# Substitutions in a minibinder against integration host factor subunit alpha

The target is integration host factor subunit alpha from Pseudomonadota.

Target sequence: MTLTKKELAQNLSDQTELSLADAKKFVDLFFDTIKEQLNSGKTVKLSGFGTFDIVQTKERVGRNPKTMEEFPIPSKRKVKFTVSPKVKKSIN

Starting binder sequence: GEEEEDYDDEVERLLLRAFSEPSKDEMRKFKRVARVIKRAKEEAEEDDSEESRSRRRAALVEALLEVLGPDEEELAERIAERMMA

Computed backbone of the complex, before any changes:
Amino acid sequence: MTLTKKELAQNLSDQTELSLADAKKFVDLFFDTIKEQLNSGKTVKLSGFGTFDIVQTKERVGRNPKTMEEFPIPSKRKVKFTVSPKVKKSIN
Amino acid sequence: GEEEEDYDDEVERLLLRAFSEPSKDEMRKFKRVARVIKRAKEEAEEDDSEESRSRRRAALVEALLEVLGPDEEELAERIAERMMA
Repeated sequence: MTLTKKELAQNLSDQTELSLADAKKFVDLFFDTIKEQLNSGKTVKLSGFGTFDIVQTKERVGRNPKTMEEFPIPSKRKVKFTVSPKVKKSIN
Repeated sequence: GEEEEDYDDEVERLLLRAFSEPSKDEMRKFKRVARVIKRAKEEAEEDDSEESRSRRRAALVEALLEVLGPDEEELAERIAERMMA
């Protein structure tokens, strides 16, 4: 079951001596900083969790097969997550 | 079907999935991070020098690397710097 950031922070606070306010701050900064690194176009490799890759489709020219009109197909950036090889490292 | 998501929403959802099902070992690592944050906050009240701040940040970086992995030292440093700011 996927937690929200607030639930993750609450869980952290409940299981530690950390205040909920500090736990929320940490979770927010943890997520925001990772997002910023990904937004810069860099792969983020979290060996305990997985790898976030940036996948970008190539811009190319398409053609309407009926009219033969050419049109651009824009590039698109997507994030891809590969599950942590803590299991994968064990297999290697 | 595939849905068109804002890039930030997609990243956030993937991060939540990655951290929502921690193993017992992963939860222990989060607990270490939390203890380091709490101790660093307490120590900051007594010593706010740049040397003390640097040591507290370094301690948090080490705890974060247990969670993130050794390849992400720059990421850990940025998180720790912002947390200790």

All structures and binding effects described here are computed, not measured.

## The interface periphery and adjoining nonpolar contacts

Step 1 makes E4I/Y7Q in the starting binder, the initial template. Binder E4 has no stable contact, while Y7 hydrogen-bonds to the target L38 backbone and rests against target L38, N39, I54, K78 and V79. Predicted binding is essentially unchanged, and the template stays. I4 remains free and Q7 keeps only target V79, suggesting that the ring's broad footprint is dispensable.

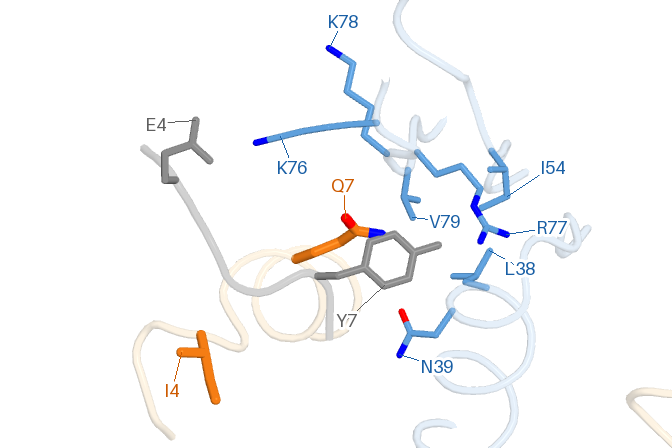
Binder Y7Q/E4I, with old side chains in gray, new ones in orange, and target residues including L38, N39 and V79 in blue. Throughout, dashed lines are the polar contacts of just the one model drawn; some don't hold up in repeat predictions, and the text doesn't count them.

Step 2 tests F19Y/A34L/E72V. Binder F19 touches target L8, F30, L46 and F49; A34 meets target T16 and L18; and E72 lies along target V44 and K45, hydrogen-bonding to the latter's backbone. The set is predicted to impair binding and is dropped. Although L34 adds target L12 and F26, Y19 loses target L46 and F49, and V72 lacks the hydrogen bond. A hydroxyl in nonpolar surroundings or the missing bond could be responsible.

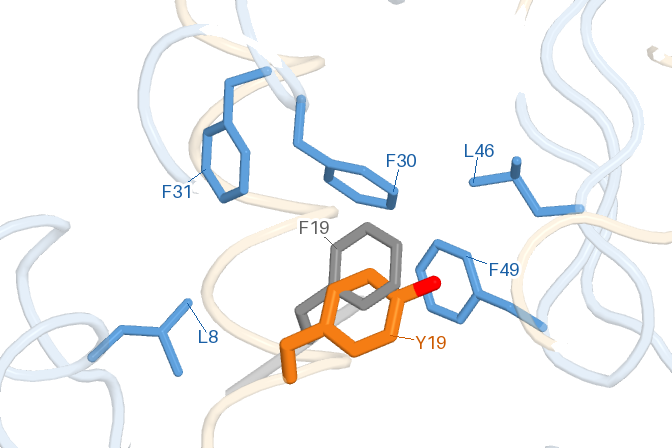
Binder F19Y with target L8, F30, L46 and F49.

Step 3 introduces L64M/G69A, where binder L64 contacts target F26 and G69 grazes target S47. The variant ranks level with the template and is not kept. M64 adds target F30 and A69 meets target K45, but this extra contact apparently contributes little.

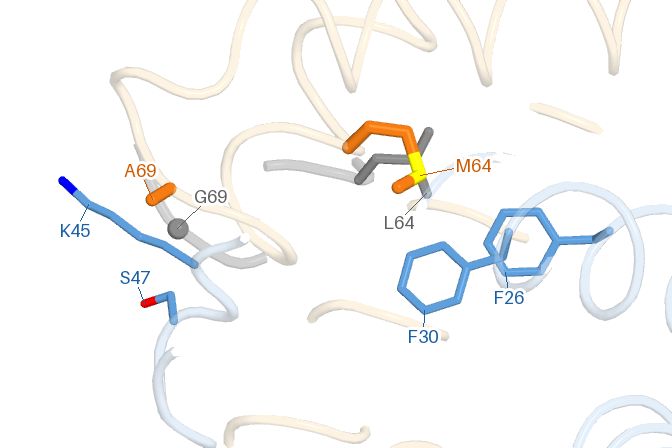
Binder L64M/G69A with target F26, F30, K45 and S47.

In step 4, D8N/D71A alters binder D8, hydrogen-bonded to target N39, and D71, salt-bridged to target K45. The modelled interaction holds steady, as does the template. The N8 amide preserves the hydrogen bond, while A71 gives up the bridge, which is probably worth little in a flexible loop.

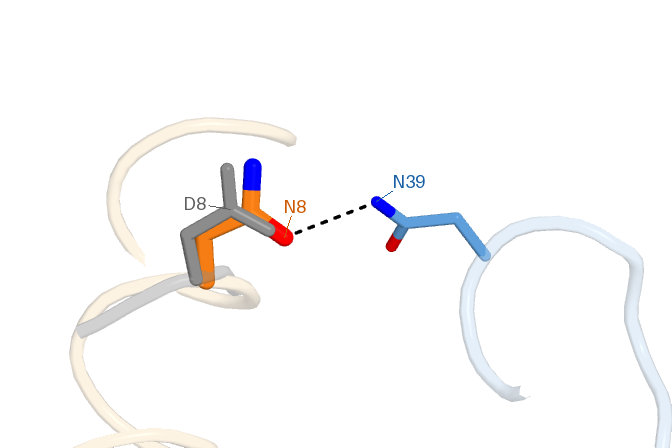
Binder D8N with target N39.

Step 5 makes E12A/A85S. Binder E12 touches target K5 and F31 and pairs with target K35, while A85 brushes target K25. There is no clear predicted gain or loss, and neither is retained. A12 only skims target F31, and S85 forms a backbone hydrogen bond with target K25. This salt bridge also seems optional.

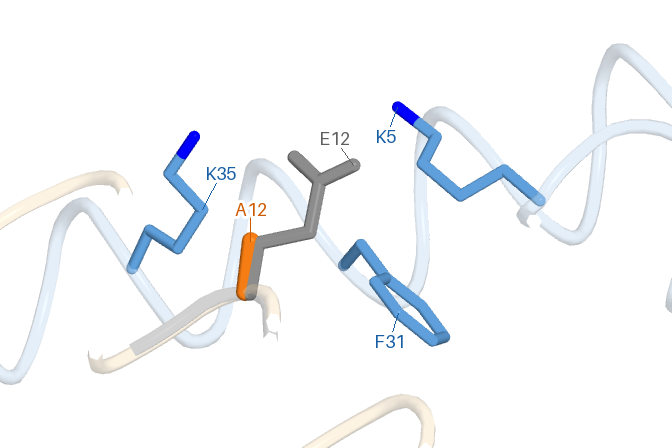
Binder E12A with target K5, F31 and K35.

Step 6 tests E12D/L75V/R82K. Binder E12 has the contacts just described, L75 meets target T33 and I34, and R82 engages target L29, T33 and E36. Predicted binding is similar, so the template stands. D12 and K82 keep their salt bridges, as conserved charges might suggest, although the hydrogen bond to target T33 goes and V75 shifts to target Q37.

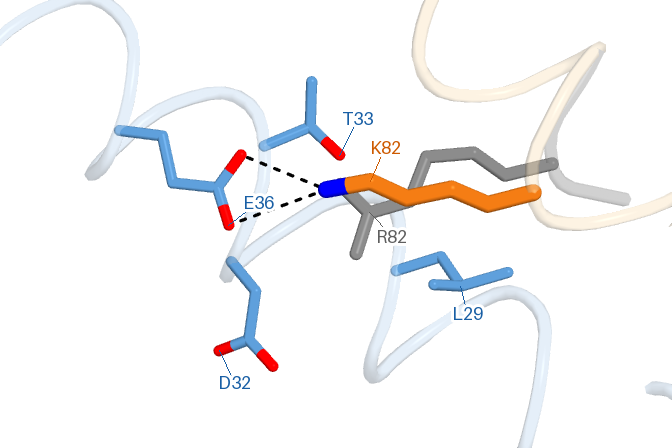
Binder R82K with target L29, T33 and E36.

Step 7 brings in Y7E/E21P/E26Q. Binder Y7 occupies its site around target L38 and V79, E21 grazes target M1, and E26 contacts target F49. The modelled interface is comparable, and the set is left aside. E7 hydrogen-bonds to the target V79 backbone, perhaps offsetting the lost ring, while P21 and Q26 have no lasting partners.

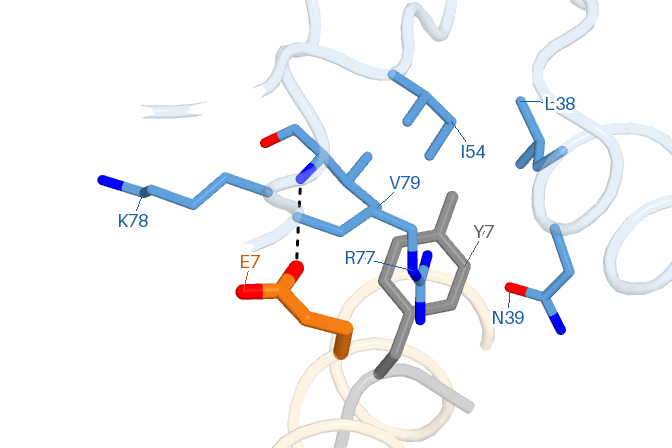
Binder Y7E with target L38, N39, K78 and V79.

## Binder helix 1 and the surface around target F31

Step 8 makes L15K/I37F. Binder L15 sits among target F31, I34 and F52, and I37 against target L18 and F26. The modelled interaction gets weaker, and the pair is discarded. K15 retains only target F31, whereas F37 adds target D22 and K25. A charge in a hydrophobic cluster is a likely cost, though crowding by the new ring cannot be excluded.

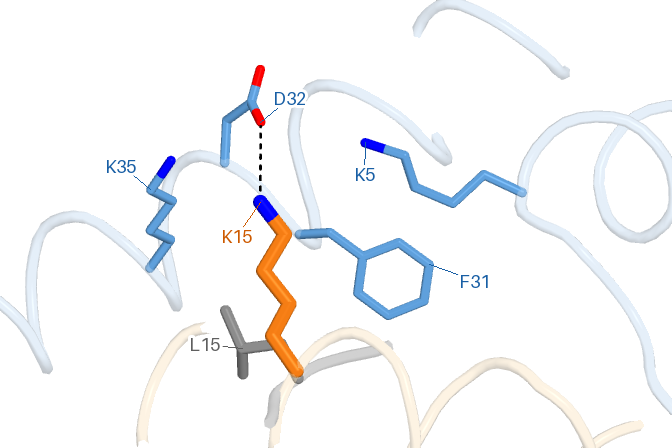
Binder L15K with target K5, F31 and K35, the old binder overlaid on the new pose.

Step 9 tests E10W/S20F. Binder E10 touches target V79, and S20 hydrogen-bonds to the target L3 backbone. Predicted binding hardly moves, and the template remains. W10 extends to target F52 and F81, and F20 covers target L3 and L8. Lost hydrogen bonds from binder S20 and D8 may cancel the added burial.

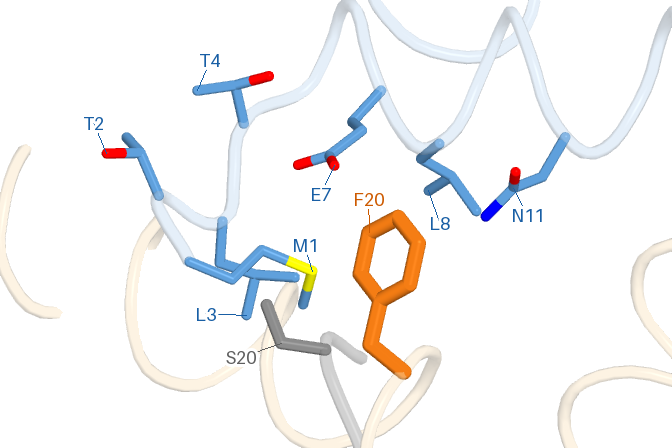
Binder S20F with target residues including L3 and L8.

Step 10 combines V11L/L16P/L68R. Binder V11 contacts target L38 and V79; L16 meets target L3, T4, K5 and F31; and L68 touches target F30 and shares a backbone hydrogen bond with target S47. A large predicted loss rules the set out. L11 adds target K35, P16 keeps target L3 and F31, and R68 touches only target L46. Proline may distort helix 1, and arginine probably suits the nonpolar site poorly, but their effects are not separated.

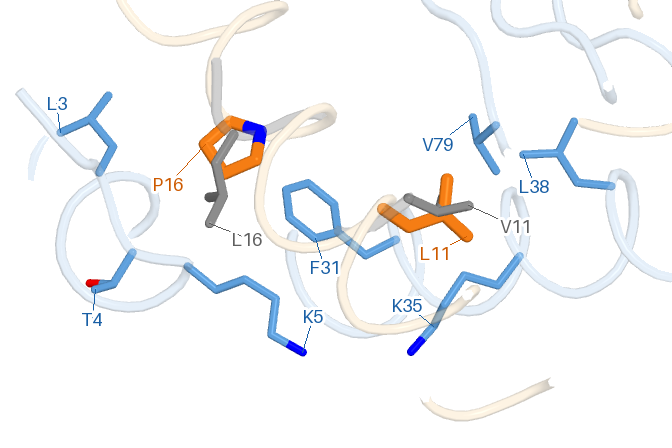
Binder L16P/V11L with target L3, F31, K35, L38 and V79.

## The target strands around K45 and V79

Step 11 makes E26M/G69A/E72H. Binder E26 contacts target F49, G69 brushes target S47, and E72 runs along target V44 and K45. The modelled interface improves, and this variant becomes the template. M26 meets target L46, A69 rests on target K45, and H72 preserves the glutamate's contacts and hydrogen bond. Binder M27 also gains target L8, N11 and L12. Better nonpolar contact from helix 2 may help, but no substitution can be credited alone.

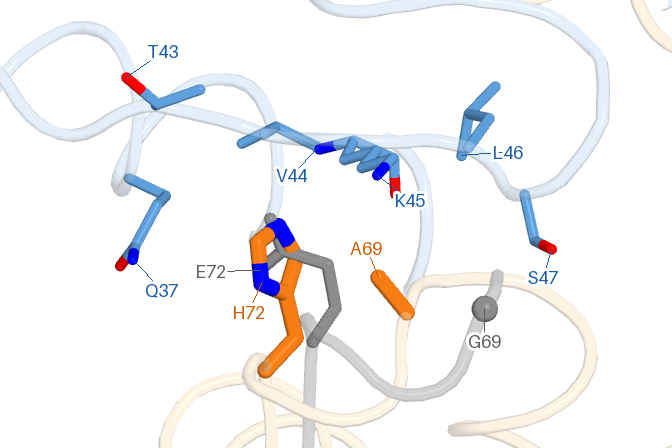
Binder E72H/G69A with target V44, K45, L46 and S47.

Step 12 applies Y7D/P22G/D71E to the new template. Here binder Y7 hydrogen-bonds to target N39 and touches target I54 and R77 through V79, while P22 and D71 lack stable partners. The predicted effect is neutral, and nothing is adopted. D7, G22 and E71 merely graze target R77, F49 and K45, respectively, again implying that the tyrosine contributes little.

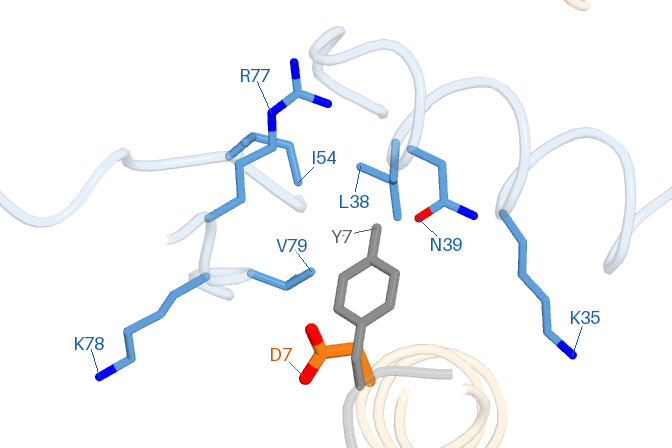
Binder Y7D with target N39, I54, R77 and V79.

Step 13 tests L14K/L16Q. Binder L14 lies against target F52 and F81, and L16 against target L3, T4, K5 and F31. The pair is predicted to improve binding and joins the template. K14 touches target V79 and hydrogen-bonds to its backbone, Q16 has no persistent contact, and binder V11 and L15 gain target K35. Helix 1 may settle more favorably, although the contacts do not fully explain why giving up two leucines helps.

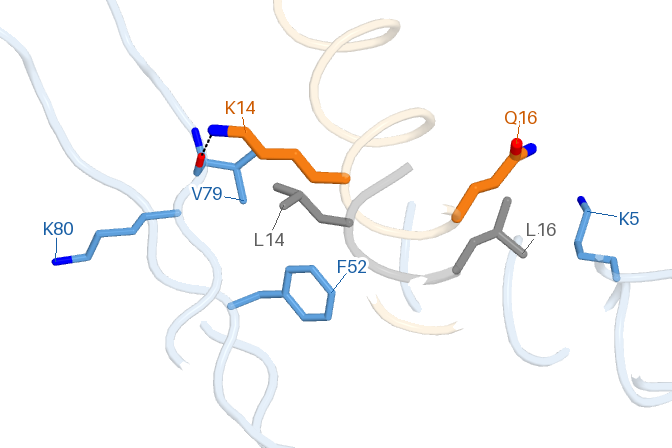
Binder L16Q/L14K with target K5, F52, V79 and K80, the old binder overlaid on the new pose.

## The surface around target F30 and L46

Step 14 introduces E4D/F19N/K29N. Binder E4 now pairs with target K76, F19 touches target F30, F31 and L46, and K29 hydrogen-bonds to the target S47 backbone. The variant ranks worse and is dropped. D4 and N29 disengage, and N19 instead meets target T2 and L3. Vacating the hydrophobic site plausibly adds to the cost of the lost polar links.

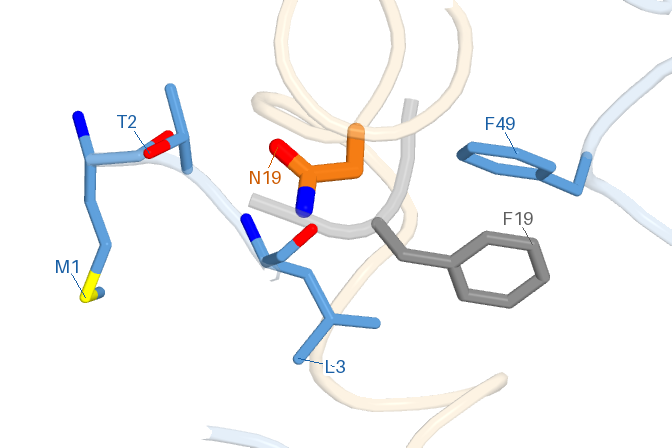
Binder F19N with target T2, L3 and F49, the old binder overlaid on the new pose.

Step 15 makes D8W/K14I/L68V. Binder D8 has polar links to target K35 and N39, K14 bonds to the target V79 backbone, and L68 engages target F30 and S47. The modelled interface deteriorates sharply, so the template stays. W8 keeps its neighbors without the polar links, I14 moves to target F52 and F81, and V68 scarcely reaches target K45 through S47. Valine may be too short to fill this site, though all three positions also lose hydrogen bonds.

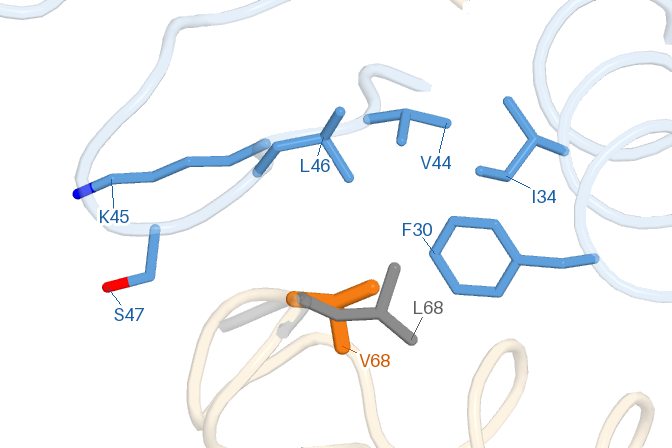
Binder L68V with target F30, K45, L46 and S47.

Step 16 tests L68F/A69Q/D71A. Binder L68 engages target F30 and S47, while A69 touches target K45 and D71 forms a salt bridge with it. Predicted binding is about equal, and the set is not carried forward. F68 lacks the bond to target S47 but contacts target F30, I34, V44 and L46, and Q69 pairs its backbone with that of target K45. Unlike arginine or valine, phenylalanine seems both nonpolar and large enough for the site.

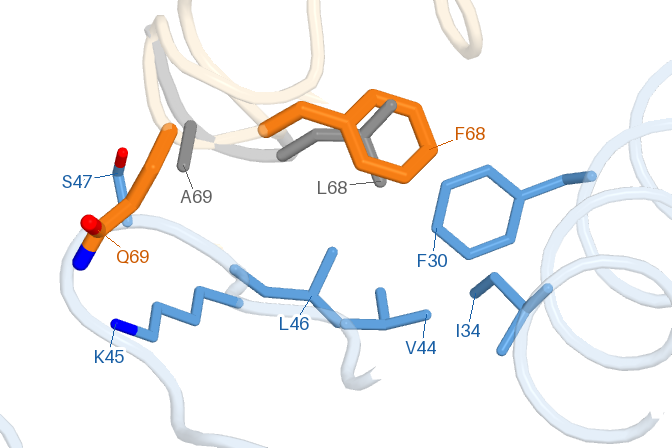
Binder L68F/A69Q with target F30, I34, V44, K45 and L46.

Step 17 combines F19L/S20G/P22G. Binder F19 contacts target F30, F31 and L46, S20 has no stable partner, and P22 skims target F49. The result is a predicted loss, and the template is retained. L19 reaches only target F31, and both glycines make marginal contact. Leucine may underfill the site, or the glycines may loosen the end of helix 1.

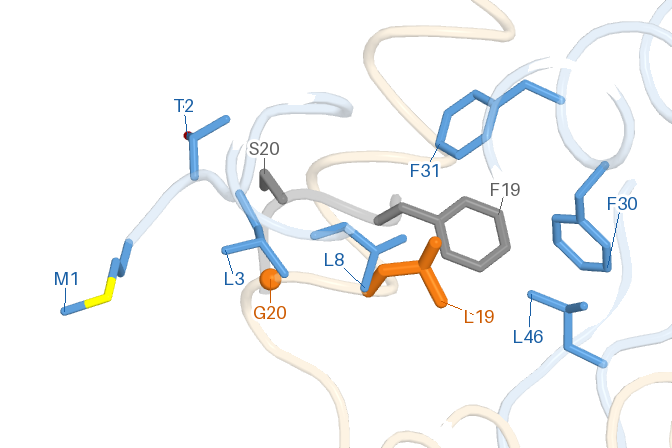
Binder F19L/S20G with target L3, F30, F31 and L46.

## The whole interface

The best design is the template from step 13, carrying L14K/L16Q/E26M/G69A/E72H. In predicted binding it ranks far better than the start, and its interface is modelled with confidence.

Final binder sequence: GEEEEDYDDEVERKLQRAFSEPSKDMMRKFKRVARVIKRAKEEAEEDDSEESRSRRRAALVEALLEVLAPDHEELAERIAERMMA

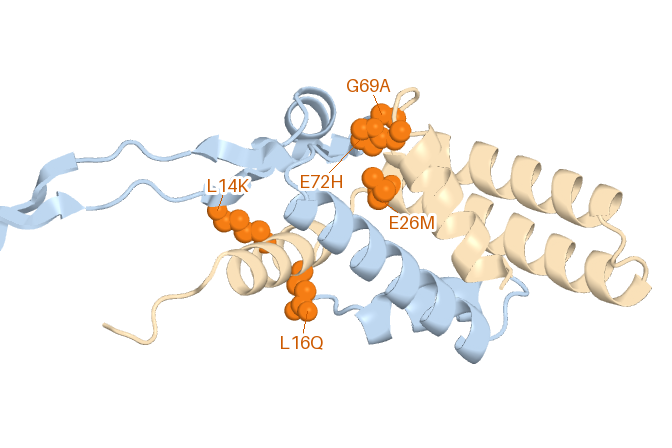
The final complex, with the target in pale blue, the binder in pale orange, and side chains that differ from the start as orange spheres.

The predictions favor a binder that covers target F26, F30, F31, I34, L46 and F52 with hydrophobic side chains. Binder positions 15, 19 and 68 appear to carry this interface: leucine at 15, phenylalanine at 19, and leucine or phenylalanine at 68. Because substitutions always come in groups, these assignments are inferences.

Around that core, the predictions favor hydrogen bonds to the backbone of target strands, from binder K14 to target V79 and from binder H72 or E72 to target K45. Binder Q16, M26 and A69 accompany the predicted gains. Binder positions 7, 12 and 71 tolerate varied side chains, and aromatics at 10 and 20 bring no net predicted benefit.

The predictions argue against positive charge at binder 15 or 68, valine at 68 or 72, proline at 16 within helix 1, and tyrosine, asparagine or leucine in place of binder F19.